Mutating a minibinder against a Camelimonas lactis tail assembly chaperone

The target is the tail assembly chaperone E/41/14-like protein from Camelimonas lactis.

Target sequence: MNSVTLSKPVTVSGQTYTTLTLREPKARDLLAGDHVTGETRKSYALMASLCDVELAVIEELALPDLQAVSEAFAAAMGNGQPPAGAGASQ

Starting binder sequence: NEIRELFAGLNRLQIQLATMKKDDKKQKKKIKKPYKKYKKQVKKLKKQGGYEENVAMLEILLKSVKNMLN

This is the structural model for those sequences.
């Protein structure tokens, strides 16, 4: 479980976020981008899905916070990977 | 961890492109080299098989970075 404390809290839809927690990825997280136009927005939709927040929360992040959330996202994607082949042991 | 490195690397390129001046051609050239490296790594991972969900997500990031390089 990966948590990021935001240097600048974000308020979206009347809710203020001070910490984002990223869960392990699931196949359904791929679907988060299906209704989103634009490849960059699709990538943010994946991140938002792991945080269980609206896309707007990711879009409103201060840039250092986006970097921190992106790093936590990368870690979650690496840790949540199922061992698919005999050679994927790293 | 190869999967973590691919996501972290592509995310870093995406943020660099988002924060740079739009017409900074020198910076875009600097980003193209690691972009091509990550693209090759994702293609290799795709050929190995067994990483289909990660590959699908990595391909979204690759397309995002490619579009921003334009």
């Amino acid at each position: 479980m990966n948590s990021v404390t935001l240097s600048k809290p974000v308020t979206v839809s009347g809710q203020t976020y001070t910490t984002l927690t990223l869960r392990e990825p699931k196949a359904r997280d791929l679907l988060a981008g299906d209704h989103v136009t634009g490849e960059t927005r699709k990538s943010y939709a994946l991140m938002a899905s792991l945080c269980d927040v609206e896309l707007a929360v990711i879009e409103e992040l201060a840039l250092p916070d986006l970097q921190a959330v992106s790093e936590a996202f990368a870690a979650a994607m690496g840790n949540g990977q199922p061992p698919a082949g005999a050679g994927a042991s790293q | 961890n190869e999967i973590r490195e691919l996501f972290a690397g592509l995310n870093r390129l995406q943020i660099q492109l988002a924060t740079m001046k739009k017409d900074d051609k020198k910076q875009k050239k600097k980003i193209k080299k690691p972009y091509k490296k990550y693209k090759k790594q994702v293609k290799k991972l795709k050929k190995q098989g067994g990483y289909e969900e990660n590959v699908a997500m990595l391909e979204i990031l690759l397309k995002s970075v490619k579009n921003m390089l334009n």

Every structure here is predicted, and every verdict on binding is computed from the modelled interface rather than measured.

1. The first variant puts tyrosine in place of Ser64, in the binder's third helix, and is predicted to bind worse than the starting design. Serine rests against target Glu39 and Thr40 and hydrogen-bonds to Thr40. With tyrosine, the binder cannot be placed reliably, which suggests that this spot has too little room for a ring. The starting design remains the running best.

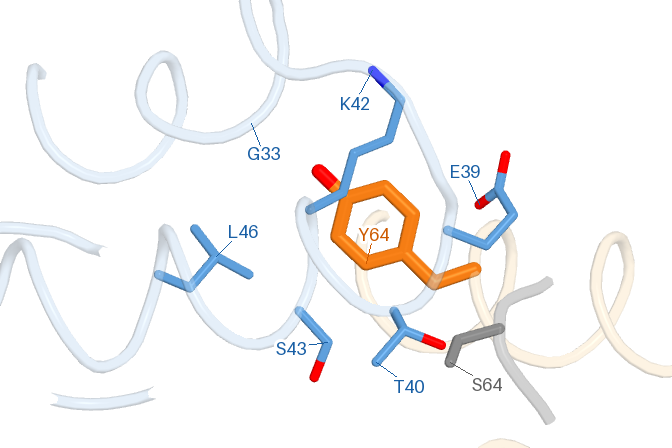
Tyrosine (orange) in place of binder Ser64 (gray), with target residues including Glu39, Thr40 and Ser43 in blue. Throughout, dashed lines are the polar contacts of just the one model drawn; only those that persist from model to model count as bonds in the text.

2. With tryptophan in place of Ile3, in the binder's first helix, predicted affinity falls sharply. Isoleucine lies against target Met77, Gly78 and Gln81, whereas the variant has no dependable bound arrangement. Both side chains are hydrophobic, so the likely problem is shape: a broad, rigid indole may not fit where a compact branched group does.

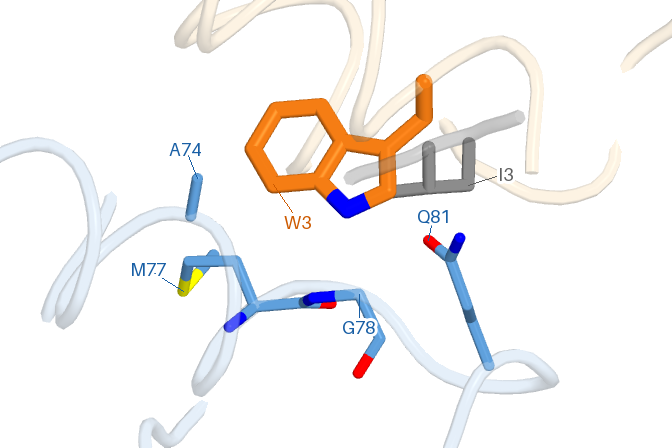
Tryptophan in place of binder Ile3, near target Met77, Gly78 and Gln81.

3. Alanine in place of Arg4, also in the first helix, is expected to hurt. Arginine touches target Ala74 and Ala75, a reminder that a charged residue can supply packing through the carbon atoms of its long side chain. Alanine probably cannot reach as far, although the variant's placement is too uncertain to confirm this. Arg4 stays.

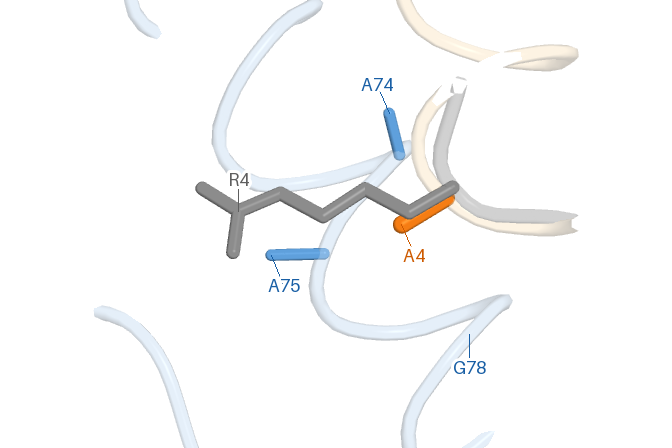
Alanine in place of binder Arg4, beside target Ala74 and Ala75.

4. Two mutations arrive together in the third helix, alanine in place of Asn54 and glutamine in place of Asn67, and the predicted effect is positive. Position 54 only grazes target Met77 and Gln81, before and after. At position 67, the longer amide brushes target Thr40 as well as Glu39. Such faint contacts do not explain the gain, and neither mutation can be credited alone. Both enter the running best.

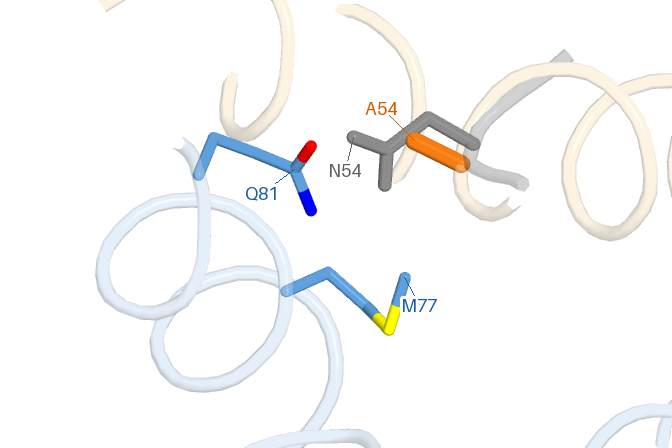
Alanine in place of binder Asn54, with target Met77 and Gln81.

5. This variant combines leucine in place of Phe7 with arginine in place of Ser64, and it is predicted to bind much worse. In the running best, Phe7 on the first helix meets a hydrophobic patch of target Phe73, Ala74 and Met77, while Ser64 hydrogen-bonds to target Thr40. The variant yields no trustworthy complex. Losing the aromatic ring, crowding position 64, or both could be responsible, and neither mutation is kept.

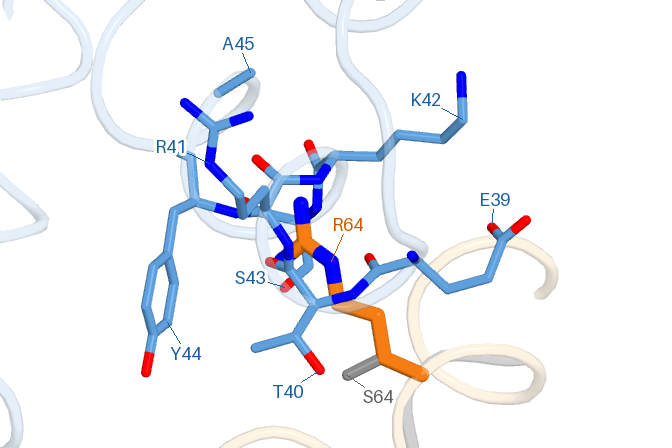
Arginine in place of binder Ser64, overlaid on the earlier design's pose near target Glu39, Thr40 and Ser43.

6. Predicted affinity falls with lysine in place of Ala56, in the third helix. Either side chain contacts target Leu30, and the variant even adds hydrogen bonds from binder Tyr51 to the backbone of target Pro82 and Ala84. The contacts therefore leave the loss unexplained, though a charged group may be a poorer neighbour for leucine than a methyl group is.

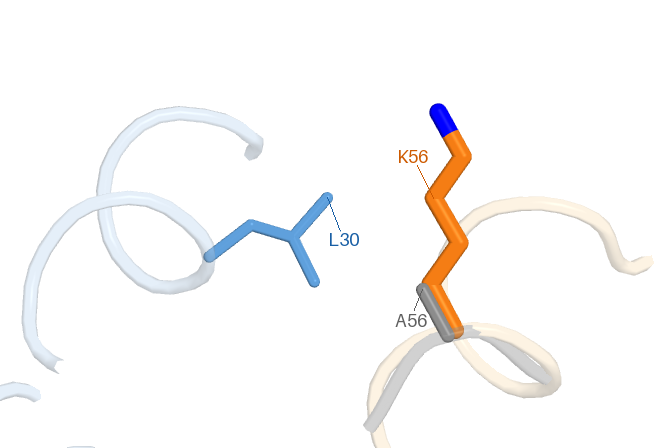
Lysine in place of binder Ala56, next to target Leu30.

7. At the binder's amino terminus, glycine in place of Asn1 has a negative predicted effect. In the running best, asparagine sits against target Gly78 and hydrogen-bonds to its backbone. Glycine loses both interactions and makes only a glancing contact with target Gln90. Even a terminal loop residue, it seems, can help secure the edge of an interface.

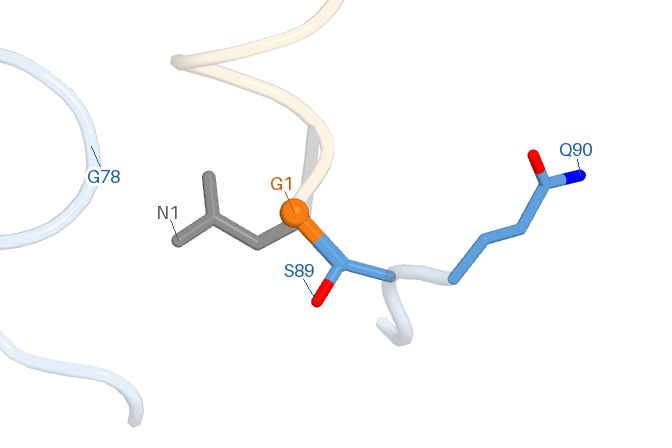
Glycine in place of binder Asn1, with target Gly78, Ser89 and Gln90.

8. Alanine in place of Gln14, in the first helix, is expected to hurt badly. Glutamine forms a hydrogen bond with target Ser43 that a methyl group cannot make, and without it the binder finds no convincing position. A hydroxyl covered by an interface generally needs a partner to replace the water it loses, and Gln14 may be that partner.

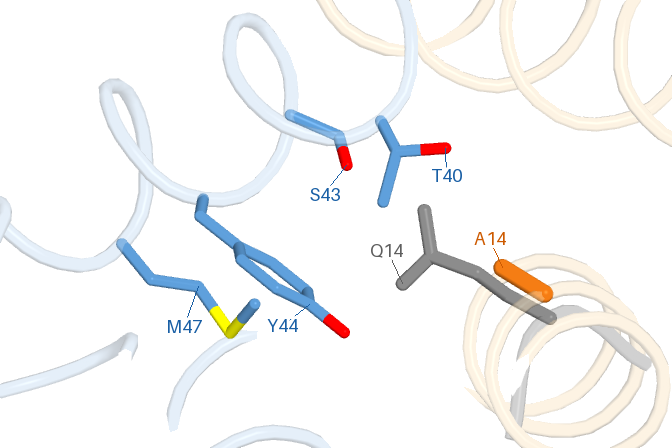
Alanine in place of binder Gln14, near target Thr40, Ser43 and Tyr44.

9. The variant with glutamine in place of Met57 is predicted to bind far worse. From the third helix, methionine reaches among target Asp29, Leu30, Leu46 and Met77, a mostly nonpolar group. Glutamine is similar in length, but its amide is costly to bury without hydrogen-bond partners. That explanation is an inference, since the variant's own contacts cannot be assigned reliably.

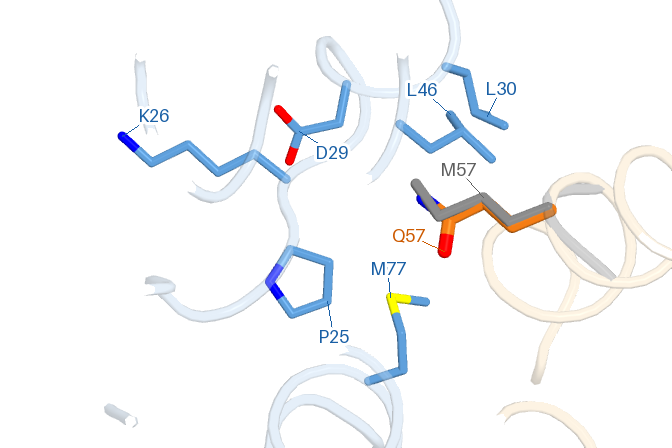
Glutamine in place of binder Met57, overlaid on the earlier design's pose among target Asp29, Leu30, Leu46 and Met77.

10. With phenylalanine in place of Ser64, the predicted effect is strongly negative. Phenylalanine has no hydroxyl to reproduce serine's hydrogen bond to target Thr40, and the bound arrangement becomes uncertain. Taken with the tyrosine variant, this suggests that aromatic bulk is unwelcome beside target Glu39 and Thr40, whether or not the ring has a polar tip.

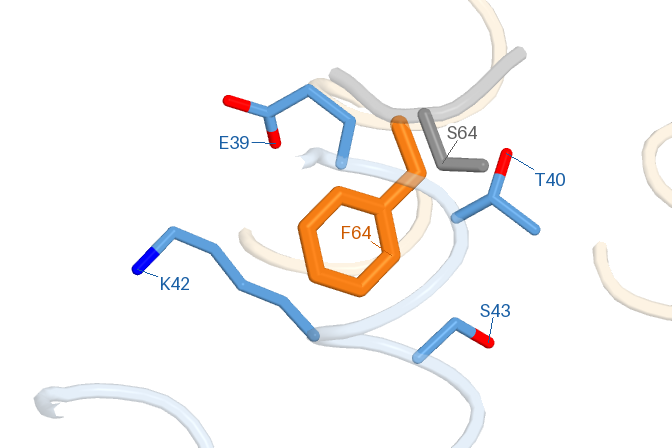
Phenylalanine in place of binder Ser64, beside target Glu39, Thr40, Lys42 and Ser43.

11. With arginine in place of Lys63, in the third helix, predicted affinity rises. Lysine already lies against target Glu39, and arginine keeps that contact while adding a salt bridge to it. The charge is unchanged, so the gain probably comes from geometry: arginine reaches farther, and its flat guanidinium group pairs well with a carboxylate. Arg63 joins the running best.

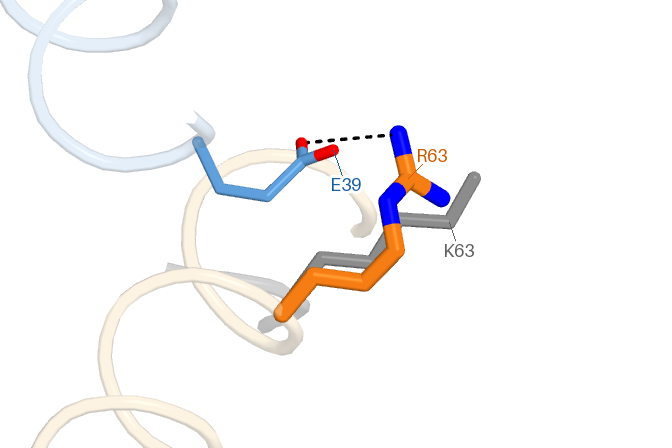
Arginine in place of binder Lys63, with target Glu39.

12. Methionine in place of Ile3 is expected to hurt. It retains contact with target Gly78 and Gln81 but loses Met77. Elsewhere, binder Tyr51 trades its packing against target Gln81 for a hydrogen bond to the backbone of target Pro83, and binder Ala54 settles against Gln81. As with tryptophan, hydrophobicity alone appears insufficient, and isoleucine's branched shape may be what suits this site. Ile3 is retained.

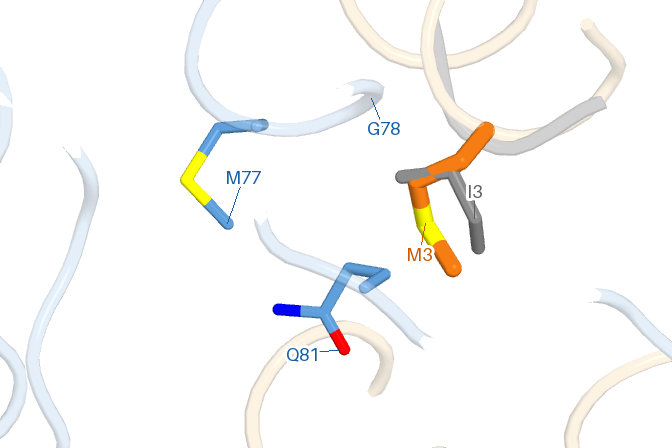
Methionine in place of binder Ile3, near target Met77, Gly78 and Gln81.

13. Valine in place of Ala18, in the first helix, leaves predicted affinity about the same. Alanine has no consistent contact with the target, and valine only skims target Tyr44. Meanwhile, binder Gln67 loses its packing against target Glu39. Position 18 seems too peripheral for a little extra bulk to matter much, and the running best keeps alanine.

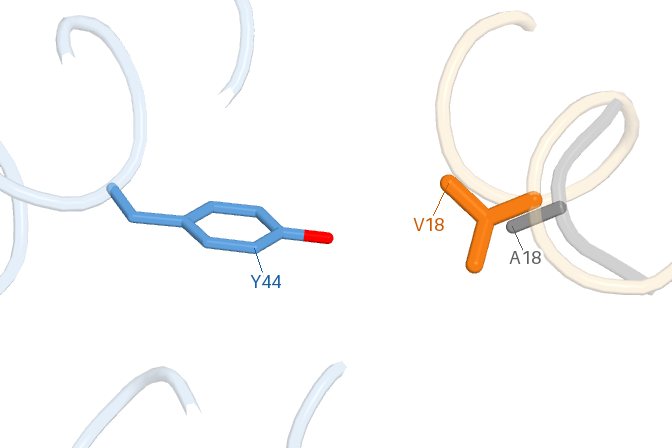
Valine in place of binder Ala18, with target Tyr44.

14. A variant with phenylalanine in place of Asn11, in the first helix, is predicted to bind better. Asparagine touches target Ser70 and hydrogen-bonds to its backbone. The ring gives up that bond but spreads across target Ser43, Met47, Ser70 and Phe73, and binder Met68 gains contact with target Thr40. Covering the nonpolar methionine and phenylalanine plausibly outweighs the lost hydrogen bond. Phe11 is carried forward.

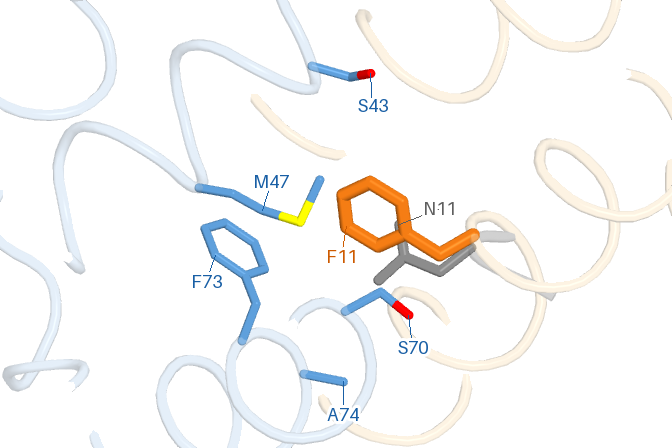
Phenylalanine in place of binder Asn11, among target Ser43, Met47, Ser70 and Phe73.

15. With lysine in place of Ile60, in the third helix, predicted affinity falls steeply. Isoleucine sits against target Lys42 and Ser43 in the running best, but the variant has no well-defined placement. Lysine would bring a positive charge close to another while removing a branched, nonpolar packing surface. The position probably favors a hydrophobic side chain even though these neighbours are polar.

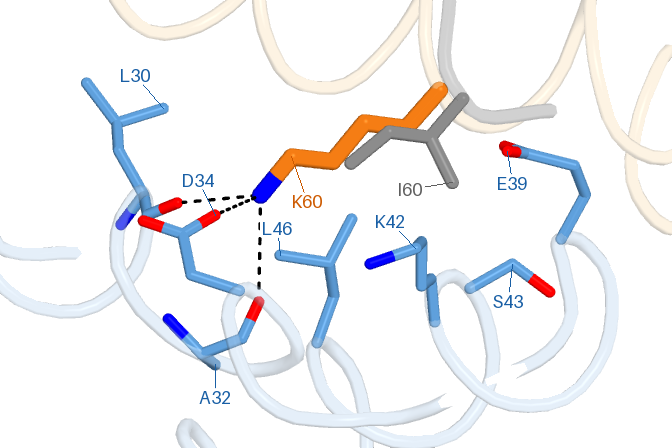
Lysine in place of binder Ile60, near target Lys42, Ser43 and Leu46.

16. Valine in place of Arg4, together with asparagine in place of Ile60, has a large negative predicted effect. Arg4 normally covers target Ala74 and Ala75, and Ile60 meets target Lys42 and Ser43; where their replacements would sit is unclear. The result agrees with the earlier losses from shortening position 4 and making position 60 polar, but the blame cannot be divided. Both mutations are dropped.

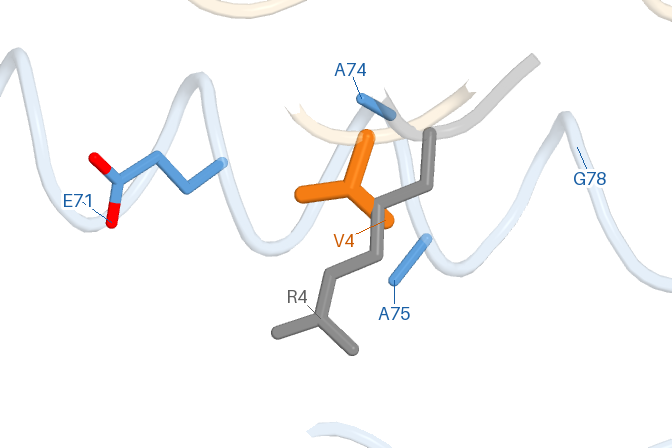
Valine in place of binder Arg4, with target Glu71, Ala74 and Ala75.

17. Asparagine in place of Ser64 is expected to hurt greatly. Locally the contacts look sound: asparagine still touches target Glu39 and Thr40, keeps a hydrogen bond to Thr40 and adds one to its backbone. However, binder Phe11 loses contact with target Ser43, and binder Met68 with target Thr40. Even a modestly larger residue may shift the surrounding packing, which would fit the other variants at this position. Serine stays.

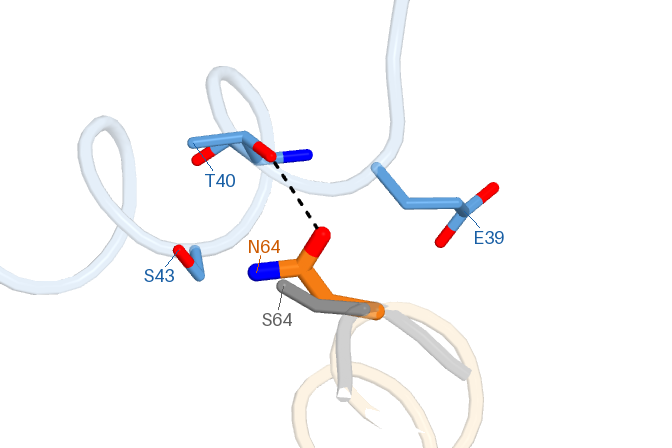
Asparagine in place of binder Ser64, beside target Glu39, Thr40 and Ser43.

18. With asparagine in place of Gln14, the binder is predicted to bind much worse. The amide survives on a side chain one carbon shorter, but it no longer hydrogen-bonds to target Ser43 and merely brushes that residue and Thr40. Binder Ser64 and Met68 also lose their packing against target Thr40. Alongside the alanine variant, this implies that position 14 needs both a polar group and the reach to deliver it.

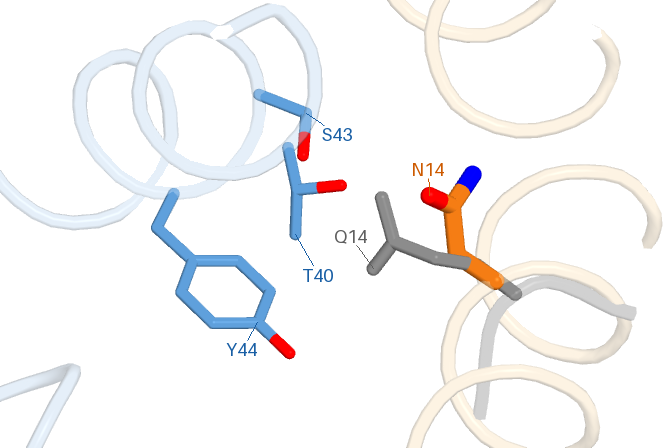
Asparagine in place of binder Gln14, near target Thr40, Ser43 and Tyr44.

19. Leucine in place of Glu53, in the third helix, is expected to help. Glutamate contacts only target Ala27, while leucine also engages Lys26 and Leu30. A nonpolar side chain probably suits this surface better than a carboxylate, extending the hydrophobic cluster that binder Ala56 and Met57 form around target Leu30. This variant becomes the running best.

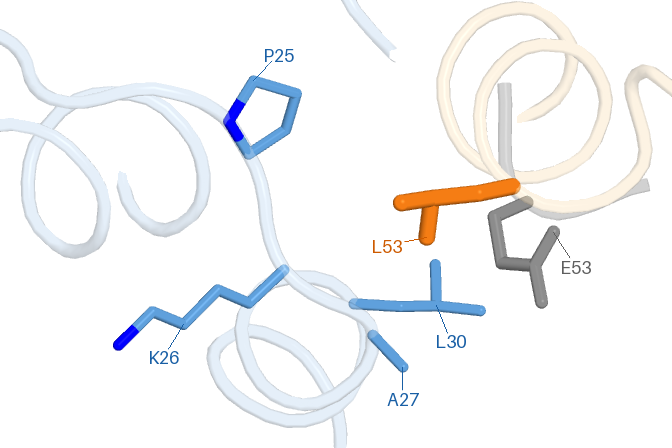
Leucine in place of binder Glu53, with target Lys26, Ala27 and Leu30.

The best design overall is variant 19, which carries phenylalanine in place of Asn11, leucine in place of Glu53, alanine in place of Asn54, arginine in place of Lys63 and glutamine in place of Asn67. It is predicted to bind far better than the starting design, and its interface is modelled with confidence.

Final binder sequence: NEIRELFAGLFRLQIQLATMKKDDKKQKKKIKKPYKKYKKQVKKLKKQGGYELAVAMLEILLRSVKQMLN

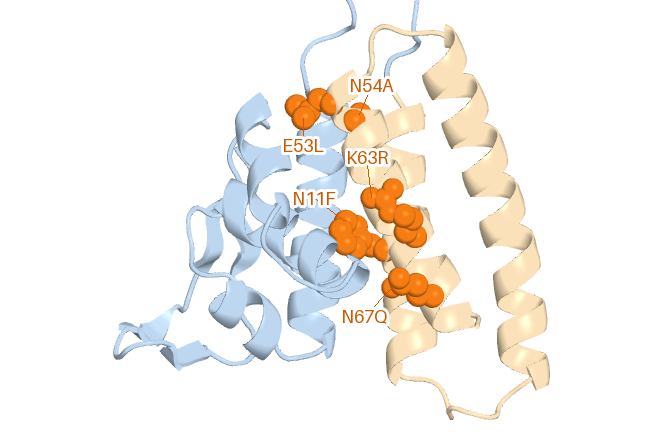
The whole final complex, with the target in pale blue, the binder in pale orange and the side chains that differ from the start as orange spheres.

Against this target, the predictions favor a well-fitted, largely hydrophobic face built from the binder's first and third helices. On the first, they favor aromatic rings at positions 7 and 11 around target Phe73, although Phe7 is never changed alone. A branched isoleucine at position 3 meets target Met77, and a long arginine at position 4 covers target Ala74 and Ala75. On the third helix, they favor nonpolar Leu53, Ala56 and Met57 around target Leu30, with Ile60 against target Lys42, Ser43 and Leu46. Binder Ile15, Thr19 and Leu61 also make contact, but their preferences are untested.

The favored polar contacts appear to depend on side-chain geometry. Binder Gln14 reaches target Ser43, the small Ser64 bonds to target Thr40, Arg63 pairs with target Glu39, and Asn1 holds the backbone of target Gly78.

The predictions argue against enlarging binder position 64, shortening positions 4 or 14, reshaping position 3, removing the side chain at position 1, or putting polar or charged groups at positions 56, 57 and 60. They favor adding nonpolar surface where a polar binder residue borders a hydrophobic patch of the target, while keeping the hydrogen bonds to target Ser43 and Thr40 and the packing around them intact.